The target is an archaeal pyridoxamine 5'-phosphate oxidase N-terminal domain-containing protein: MRIPEEIRNILYGNYFGYVCTSDKNDQPHLTPVFFIYDENSQKLFFITNDRSKKVKNLAENPNISITIDIRDPVNPFNNEGVMAQGTATITDKAPIYFLSEETLQLYYDIYQEFKSKYQKVIENKPLGENDVIIQINVEKIVYWKGPHFKSVLFKKDE

The starting binder is a nanobody of 121 residues: QVQLQESGGGLEQPGGSLRLSCATSGVISSLGRVGWYRQAPGKQRELVATFFKGGDTLYADFVEGRFTISRDNAKNTVYLQMNGLRPEDTAVYYCHAIRRGSTRFTYESYWGQGTQVTVSS

Backbone model:
């Protein structure tokens, strides 16, 4: 078992998080995204417009974090969440017919996964010519529930 | 390991037709994707048509309805019916398949040797 169950439940059981990027001048940018997490690859994926501030920031500074926050409206001491942090890879921007063979398959599989997981929340989109996939290579996860905190570190070079 | 072998290329006149075949050594319905790419001399290889697991198809814009991809799962064979051929369709046509790796979102790409299609008057 690679990560604690409570972290897995949050990452697999939730549909969006808040991603933070910054430019070379340390200006932060924080916006929501729909995401998928894959424990075996230690990667988190989201789709965003290729001209977004997130993408401009990540081209200058690949450092990134995402927070998934679960609030209990009845008992706030049951609030819990995770923050995942690491470095981002942006898929190459190209007309869909010139994407590498593996990148085209990644786009298709990610869209199918979003449709399967989040169908009521995410509109069906064609494979997007104006979208990129951001892959977060997760290096650290911080978990909290009430006053409890736990950190998980991952190997960077494997 | 997936082996792919193309056949059916050749010389044709503008407006003519060719049917390309790709025999696969694996179970075609278990592949993540199988289809056709082409490469003309001095140009990038480009997608022509592909058939995703689950039945979705994707055609390049330049196909303009002239080509049809199909498959016969029992024979583990993919076809490209090429109608209305034009000189700009002249290229080596490659069968291509994706097998999903054991880790999610990892992929193995397989290529055939290619079959030449030449369209000239």
């Amino acid at each position: 078992m690679r990560i604690p169950e409570e972290i897995r439940n949050i990452l697999y059981g939730n549909y969006f998080g808040y991603v933070c990027t910054s430019d070379k001048n340390d200006q932060p940018h924080l916006t929501p995204v729909f995401f998928i997490y894959d424990e075996n690859s230690q990667k988190l994926f989201f789709i965003t417009n290729d001209r977004s501030k997130k993408v401009k920031n990540l081209a200058e500074n690949p450092n990134i974090s995402i927070t998934i926050d679960i609030r209990d409206p009845v008992n706030p001491f049951n609030n819990e969440g995770v923050m995942a942090q690491g470095t981002a890879t942006i898929t190459d921007k190209a007309p869909i017919y010139f994407l590498s063979e593996e990148t085209l398959q990644l786009y298709y599989d990610i869209y199918q996964e979003f449709k399967s997981k989040y169908q009521k929340v995410i509109e069906n989109k064609p494979l997007g010519e104006n979208d990129v996939i951001i892959q977060i290579n997760v290096e650290k996860i911080v978990y909290w529930k009430g006053p409890h905190f736990k950190s998980v570190l991952f190997k960077k070079d494997e | 390991q997936v082996q792919l072998q193309e056949s059916g290329g050749g010389l044709e006149q503008p407006g003519g037709s060719l049917r390309l075949s790709c025999a696969t050594s694996g179970v075609i319905s278990s592949l993540g994707r199988v289809g056709w790419y082409r490469q003309a001399p001095g140009k990038q290889r480009e997608l022509v048509a592909t058939f995703f697991k689950g039945g979705d198809t994707l055609y390049a814009d330049f196909v303009e309805g002239r080509f049809t991809i199909s498959r016969d799962n029992a024979k583990n064979t993919v076809y490209l019916q090429m109608n209305g051929l034009r000189p700009e369709d002249t290229a080596v046509y490659y069968c291509h398949a994706i097998r999903r790796g054991s880790t999610r979102f990892t992929y193995e790409s397989y290529w055939g040797q290619g079959t030449q299609v030449t369209v000239s008057s």

The site is mostly helical, running from target I96 to E113 and taking in N40 and S41, with target D38 and F45 contributed by strands. The binder's framework meets target Y97, F98 and E101, its CDR1 and CDR2 loops lie around target Q105 and Y108, and CDR3 reaches across target L106 and D109 to D38. All structures and binding effects here are computed predictions, with no laboratory measurement behind them. Residues belong to the binder unless labelled as the target's.

## Step 1: I98L/T103I

With I98L/T103I applied, predicted binding to the target is enhanced. Both positions are in CDR3. Leucine keeps the packing of I98 against target E101 and Q105 but leaves target E102, which gains a hydrogen bond from S109. I103 gives up the contacts threonine makes with target N40 and S41. The new hydrogen bond may outweigh these losses, though neither substitution can be credited alone. Both are carried forward.

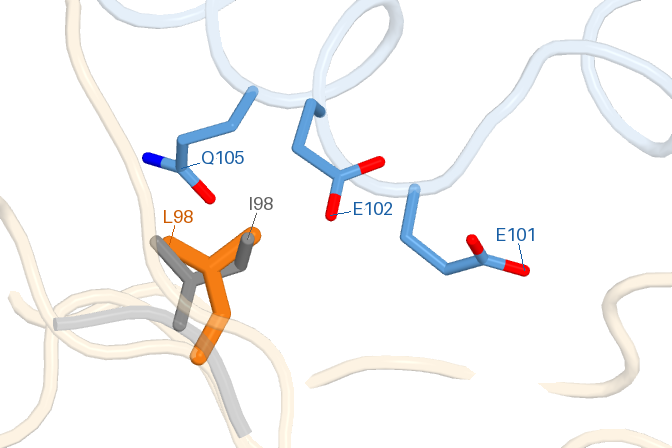
I98L beside target E101, E102 and Q105, with the old side chain in gray, the new one in orange and target residues in blue. Throughout, dashed lines are the polar contacts of just the one model drawn; the discussion ignores those that don't recur across predictions.

## Step 2: R99L

Engineered into the running best, R99L loosens modelled binding. Neither side chain at this CDR3 position holds a lasting contact with the target. R33 shifts its packing from target Q105 to E101, but the contacts do not clearly explain the decline. R99 stays.

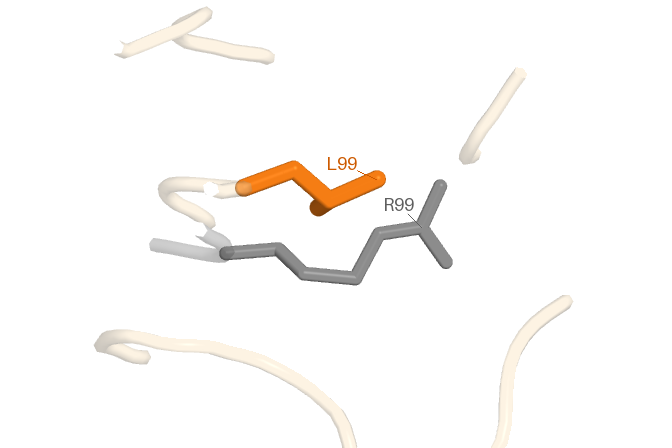
R99L, with no target residue near enough to be drawn.

## Step 3: R33L/Y107N

Relative to the running best, R33L/Y107N makes a far poorer predicted binder. R33 in CDR1 hydrogen-bonds to target Q105 and the backbone of target E101. Y107 in CDR3 lies against target E102, Q105, L106 and D109, hydrogen-bonding to the last. The variant cannot be placed reliably on the target. A leucine side chain forms no hydrogen bonds and asparagine covers much less surface than tyrosine, so either could be responsible. Neither is kept.

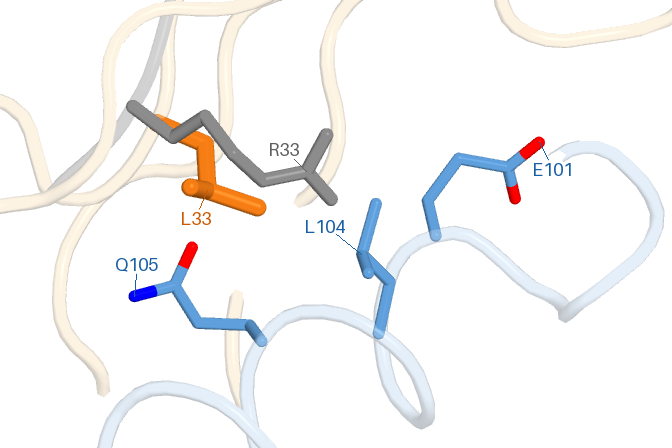
R33L laid onto the earlier design's pose, near target E101, L104 and Q105.

## Step 4: Y107D

In the Y107D variant, the computed interaction is greatly weakened, and no dependable bound arrangement emerges. Here position 107 is tested alone. Aspartate removes the ring that rests along the helix and would put a negative charge near target E102 and D109. Lost packing and repulsion probably both contribute, and the tyrosine stays.

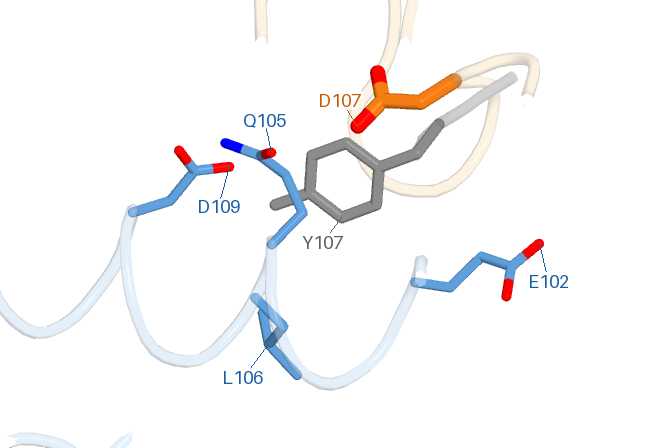
Y107D among target E102, Q105, L106 and D109.

## Step 5: L98F/S109Y

With L98F/S109Y, the binder is predicted to rank far below the running best. L98 sits against target E101 and Q105, while the small S109 hydrogen-bonds to target E102. Two aromatic rings may crowd this part of CDR3 against the helix, although the variant's placement is too uncertain to show a clash. The pair is dropped.

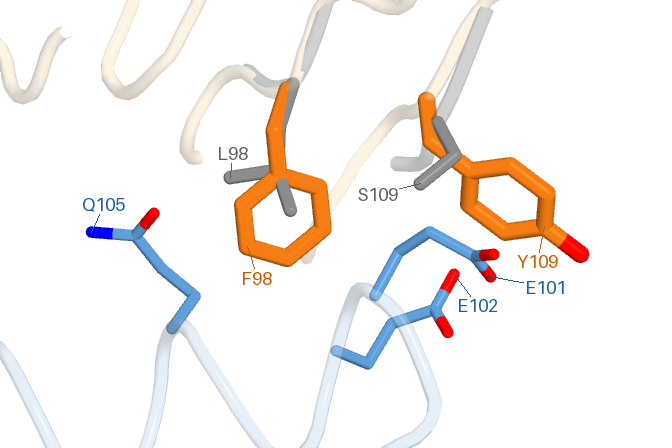
L98F/S109Y superimposed on the earlier design's pose, with target E101, E102 and Q105.

## Step 6: R104Q/Y107H

With R104Q/Y107H applied, expected binding is sharply reduced. R104 in CDR3 forms salt bridges with target D38 and E113, which neutral glutamine cannot do. Histidine keeps a ring at 107 but is shorter than tyrosine and may not reach target D109. There is no trustworthy complex to inspect, and the two effects cannot be separated, though step 4 makes the loss of Y107 a plausible cause. The running best is unchanged.

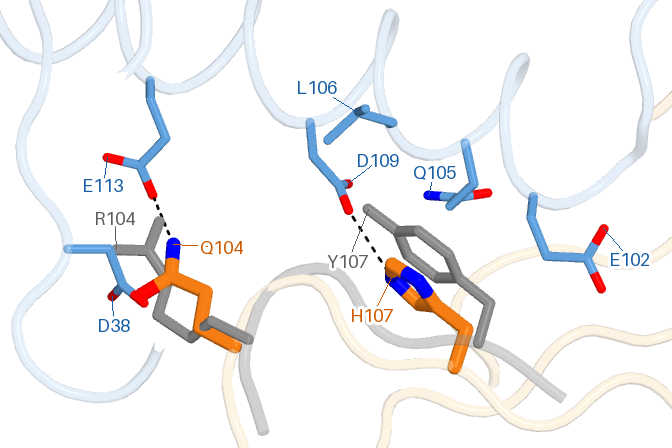
R104Q/Y107H with target D38, E102, Q105, L106, D109 and E113.

## Step 7: G32A/R99L

Engineered into the running best, G32A/R99L roughly preserves predicted binding. Position 32 in CDR1 only grazes target Q105 as either residue, position 99 still has no stable contact, and R33 again stops packing against target Q105. Since R99L alone is unfavorable, alanine appears to offset it, perhaps by restricting the loop's flexibility. With no net gain, the pair is not adopted.

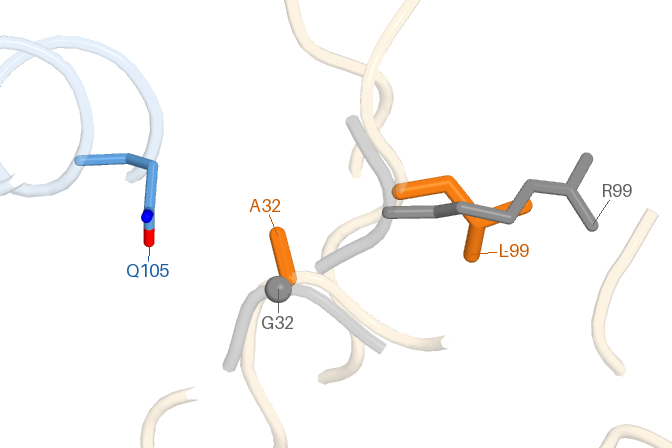
G32A/R99L with target Q105.

## Step 8: R104N

Relative to the running best, R104N makes a better predicted binder. The salt bridges to target D38 and E113 disappear. In their place, asparagine hydrogen-bonds to target D38, packs against target D38 and N40, and adds a backbone hydrogen bond with target N40. A short polar residue seems to seat this part of the loop better than a long charged one, even beside acidic partners. N104 is carried forward.

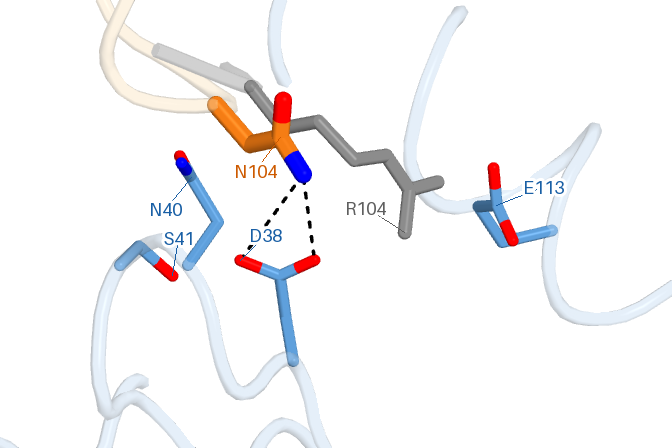
R104N beside target D38, N40, S41 and E113.

## Step 9: F52Y/L98E

In the F52Y/L98E variant, the modelled interaction is much weaker, with no well-defined binding mode. F52 in CDR2 rests on target Q105 and Y108, and L98 on target Q105. Tyrosine adds a hydroxyl that needs room and a partner, while glutamate would bring negative charge near target E101 and E102. Repulsion is a reasonable suspect, but neither substitution is tested alone. Both are discarded.

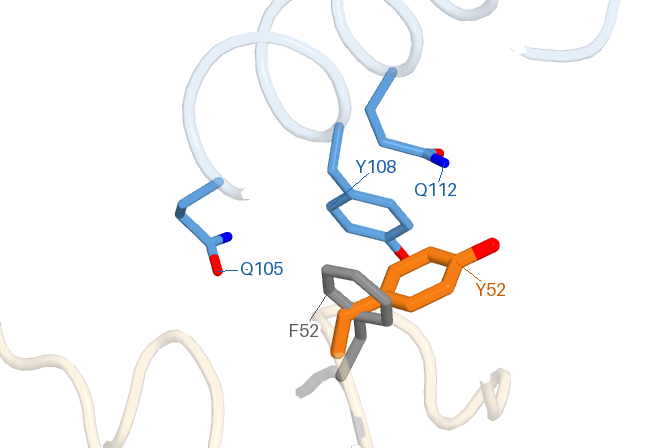
F52Y laid onto the earlier design's pose, with target Q105, Y108 and Q112.

## Step 10: F52W/D56L

With F52W/D56L, the binder is expected to fall far below the running best. Both original CDR2 residues contact target Y108, and D56 also hydrogen-bonds to it. Leucine cannot make that bond, and tryptophan may be too large for the space phenylalanine fills. The variant finds no convincing position on the target, so F52 and D56 remain.

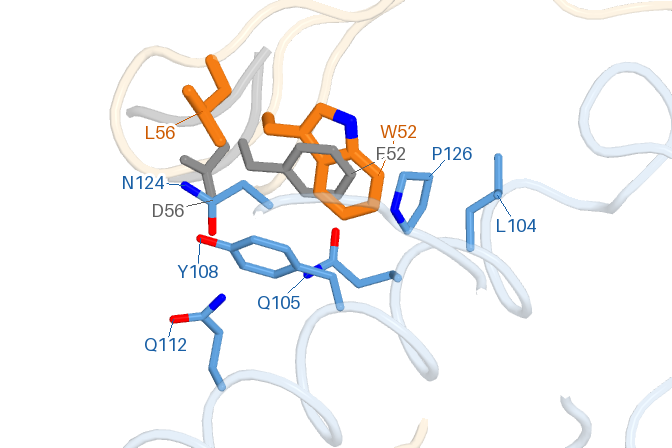
F52W/D56L with target residues including L104, Q105, Y108 and Q112.

## Step 11: L98Y/I103L

With L98Y/I103L applied, predicted binding drops steeply and the docking becomes uncertain. In the running best, L98 contacts target Q105, and I103 now rests against target S41. Isoleucine to leucine is a modest change of shape, whereas tyrosine adds considerable bulk. Together with step 5, this suggests little room for a ring at 98, though both variants carry a second substitution. Neither change is kept.

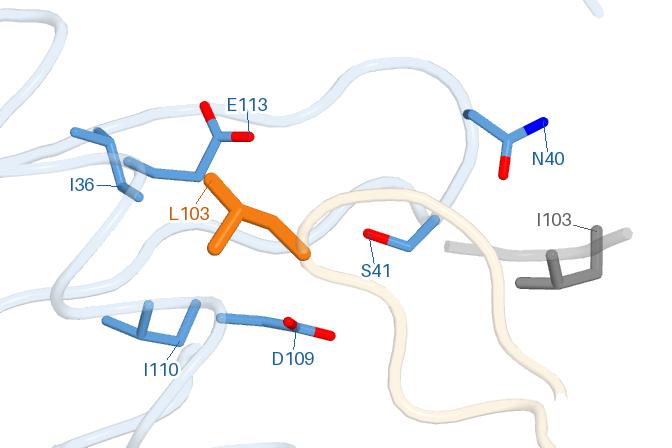
I103L superimposed on the earlier design's pose, with target residues including I36, N40 and S41.

## Step 12: G32A/S102R

Engineered into the running best, G32A/S102R tightens computed binding. Before and after, position 32 only brushes target Q105 and position 102 in CDR3 only brushes target N40, while R33 loses its packing against target Q105. These contacts do not explain the gain. Alanine may steady CDR1, as step 7 suggests, and arginine may complement the acidic site from a distance. Both are carried forward.

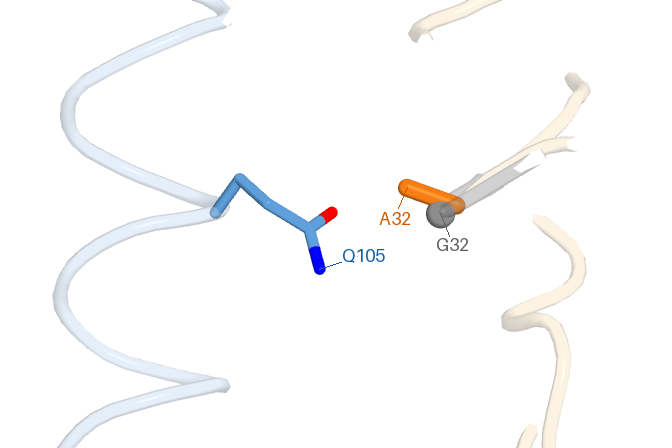
G32A beside target Q105.

## Step 13: I103E/N104R

Relative to the running best, I103E/N104R makes a much poorer predicted binder. Arginine restores the salt bridges to target D38 and E113 but gives up asparagine's hydrogen bonds to target D38 and N40. E103 loses the packing on target S41 and merely skims target N40, while L98 regains contact with target E101. Reversing step 8 probably accounts for part of the loss, and another carboxylate near an acidic surface may add to it. I103 and N104 stay.

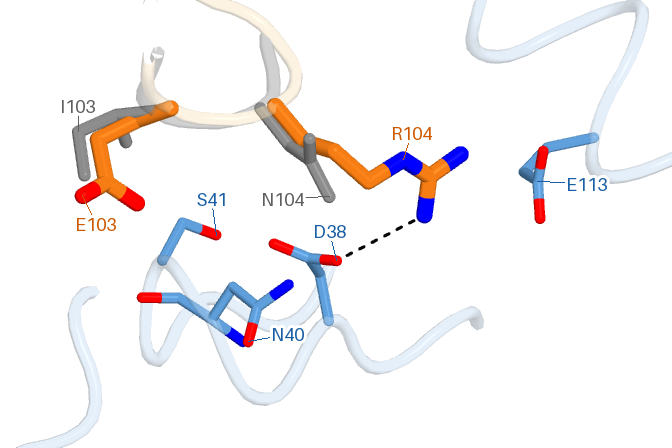
I103E/N104R with target D38, N40, S41 and E113.

## Step 14: F105V/S109N

In the F105V/S109N variant, the predicted interaction is severely weakened, leaving no reliable complex. F105 in CDR3 fills a patch formed by target F45, L106 and I110 and bordered by target D38, D109 and E113. Valine is probably too small to span it, and asparagine may disturb the hydrogen bond from S109 to target E102. The pair is set aside.

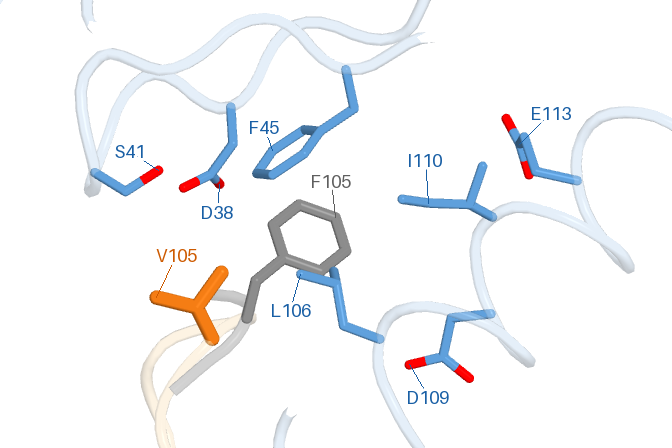
F105V among target residues including D38, F45, L106 and I110.

## Step 15: A32G/R100A

With A32G/R100A, the binder is computed to rank far below the running best, and its orientation on the target is unresolved. Alanine at 100 removes the CDR3 salt bridge to target D109. Glycine at 32 has little direct contact to lose but may loosen CDR1. Either could contribute, and A32 and R100 are retained.

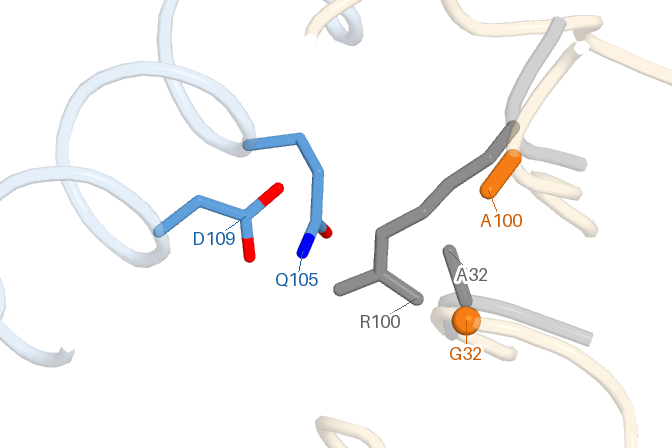
A32G/R100A with target Q105 and D109.

## Step 16: I103H/F105L

With I103H/F105L applied, modelled binding is greatly reduced, and no credible bound structure results. Histidine puts a polar ring where I103 meets target S41. Leucine keeps position 105 hydrophobic but lacks phenylalanine's broad face against target F45, L106 and I110. As in step 14, the ring appears important, although the accompanying substitution prevents a firm conclusion. Neither is adopted.

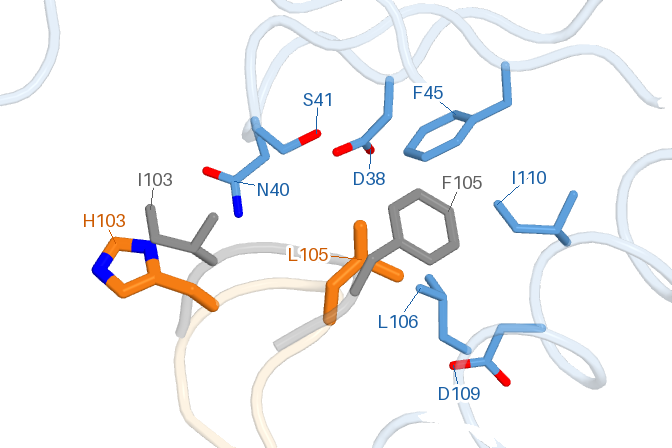
I103H/F105L with target residues including S41, F45, L106 and I110.

## What the target wants

The best design comes from step 12. It carries G32A/I98L/S102R/T103I/R104N and ranks far above the start in predicted binding, with a confidently modelled interface.

Its sequence is: QVQLQESGGGLEQPGGSLRLSCATSGVISSLARVGWYRQAPGKQRELVATFFKGGDTLYADFVEGRFTISRDNAKNTVYLQMNGLRPEDTAVYYCHALRRGRINFTYESYWGQGTQVTVSS

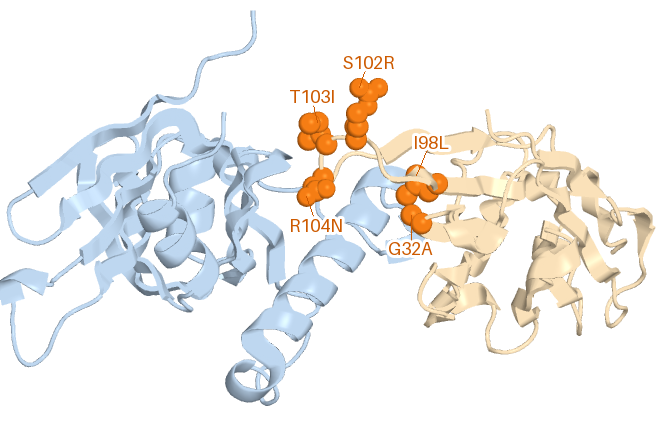
The final complex, with the target in pale blue, the binder in pale orange and side chains that differ from the start as orange spheres.

The predictions favor an interface built around two CDR3 aromatics: F105 on the hydrophobic patch at target F45, L106 and I110, and Y107 along the helix with a hydrogen bond to target D109. Only Y107 is tested alone. Around them, polar side chains meet the target's acids: R100 pairs with target D109, a small S109 bonds to target E102, and asparagine is preferred over arginine at 104, beside target D38 and N40. Medium aliphatic residues appear to suit 98 and 103, while A32 and R102 help as a pair despite minimal contact.

Outside CDR3, the favored design keeps R33 bonding to target E101 and Q105, F52 and D56 against target Y108, and the untested framework contacts with target Y97, F98 and E101. The predictions argue against shrinking F105 or Y107, placing rings at 98 or 109, removing the polar contacts of R33, D56 or R100, and adding negative charge at 98, 103 or 107. Most of these cautions come from paired substitutions, so the share owed to each position remains an inference.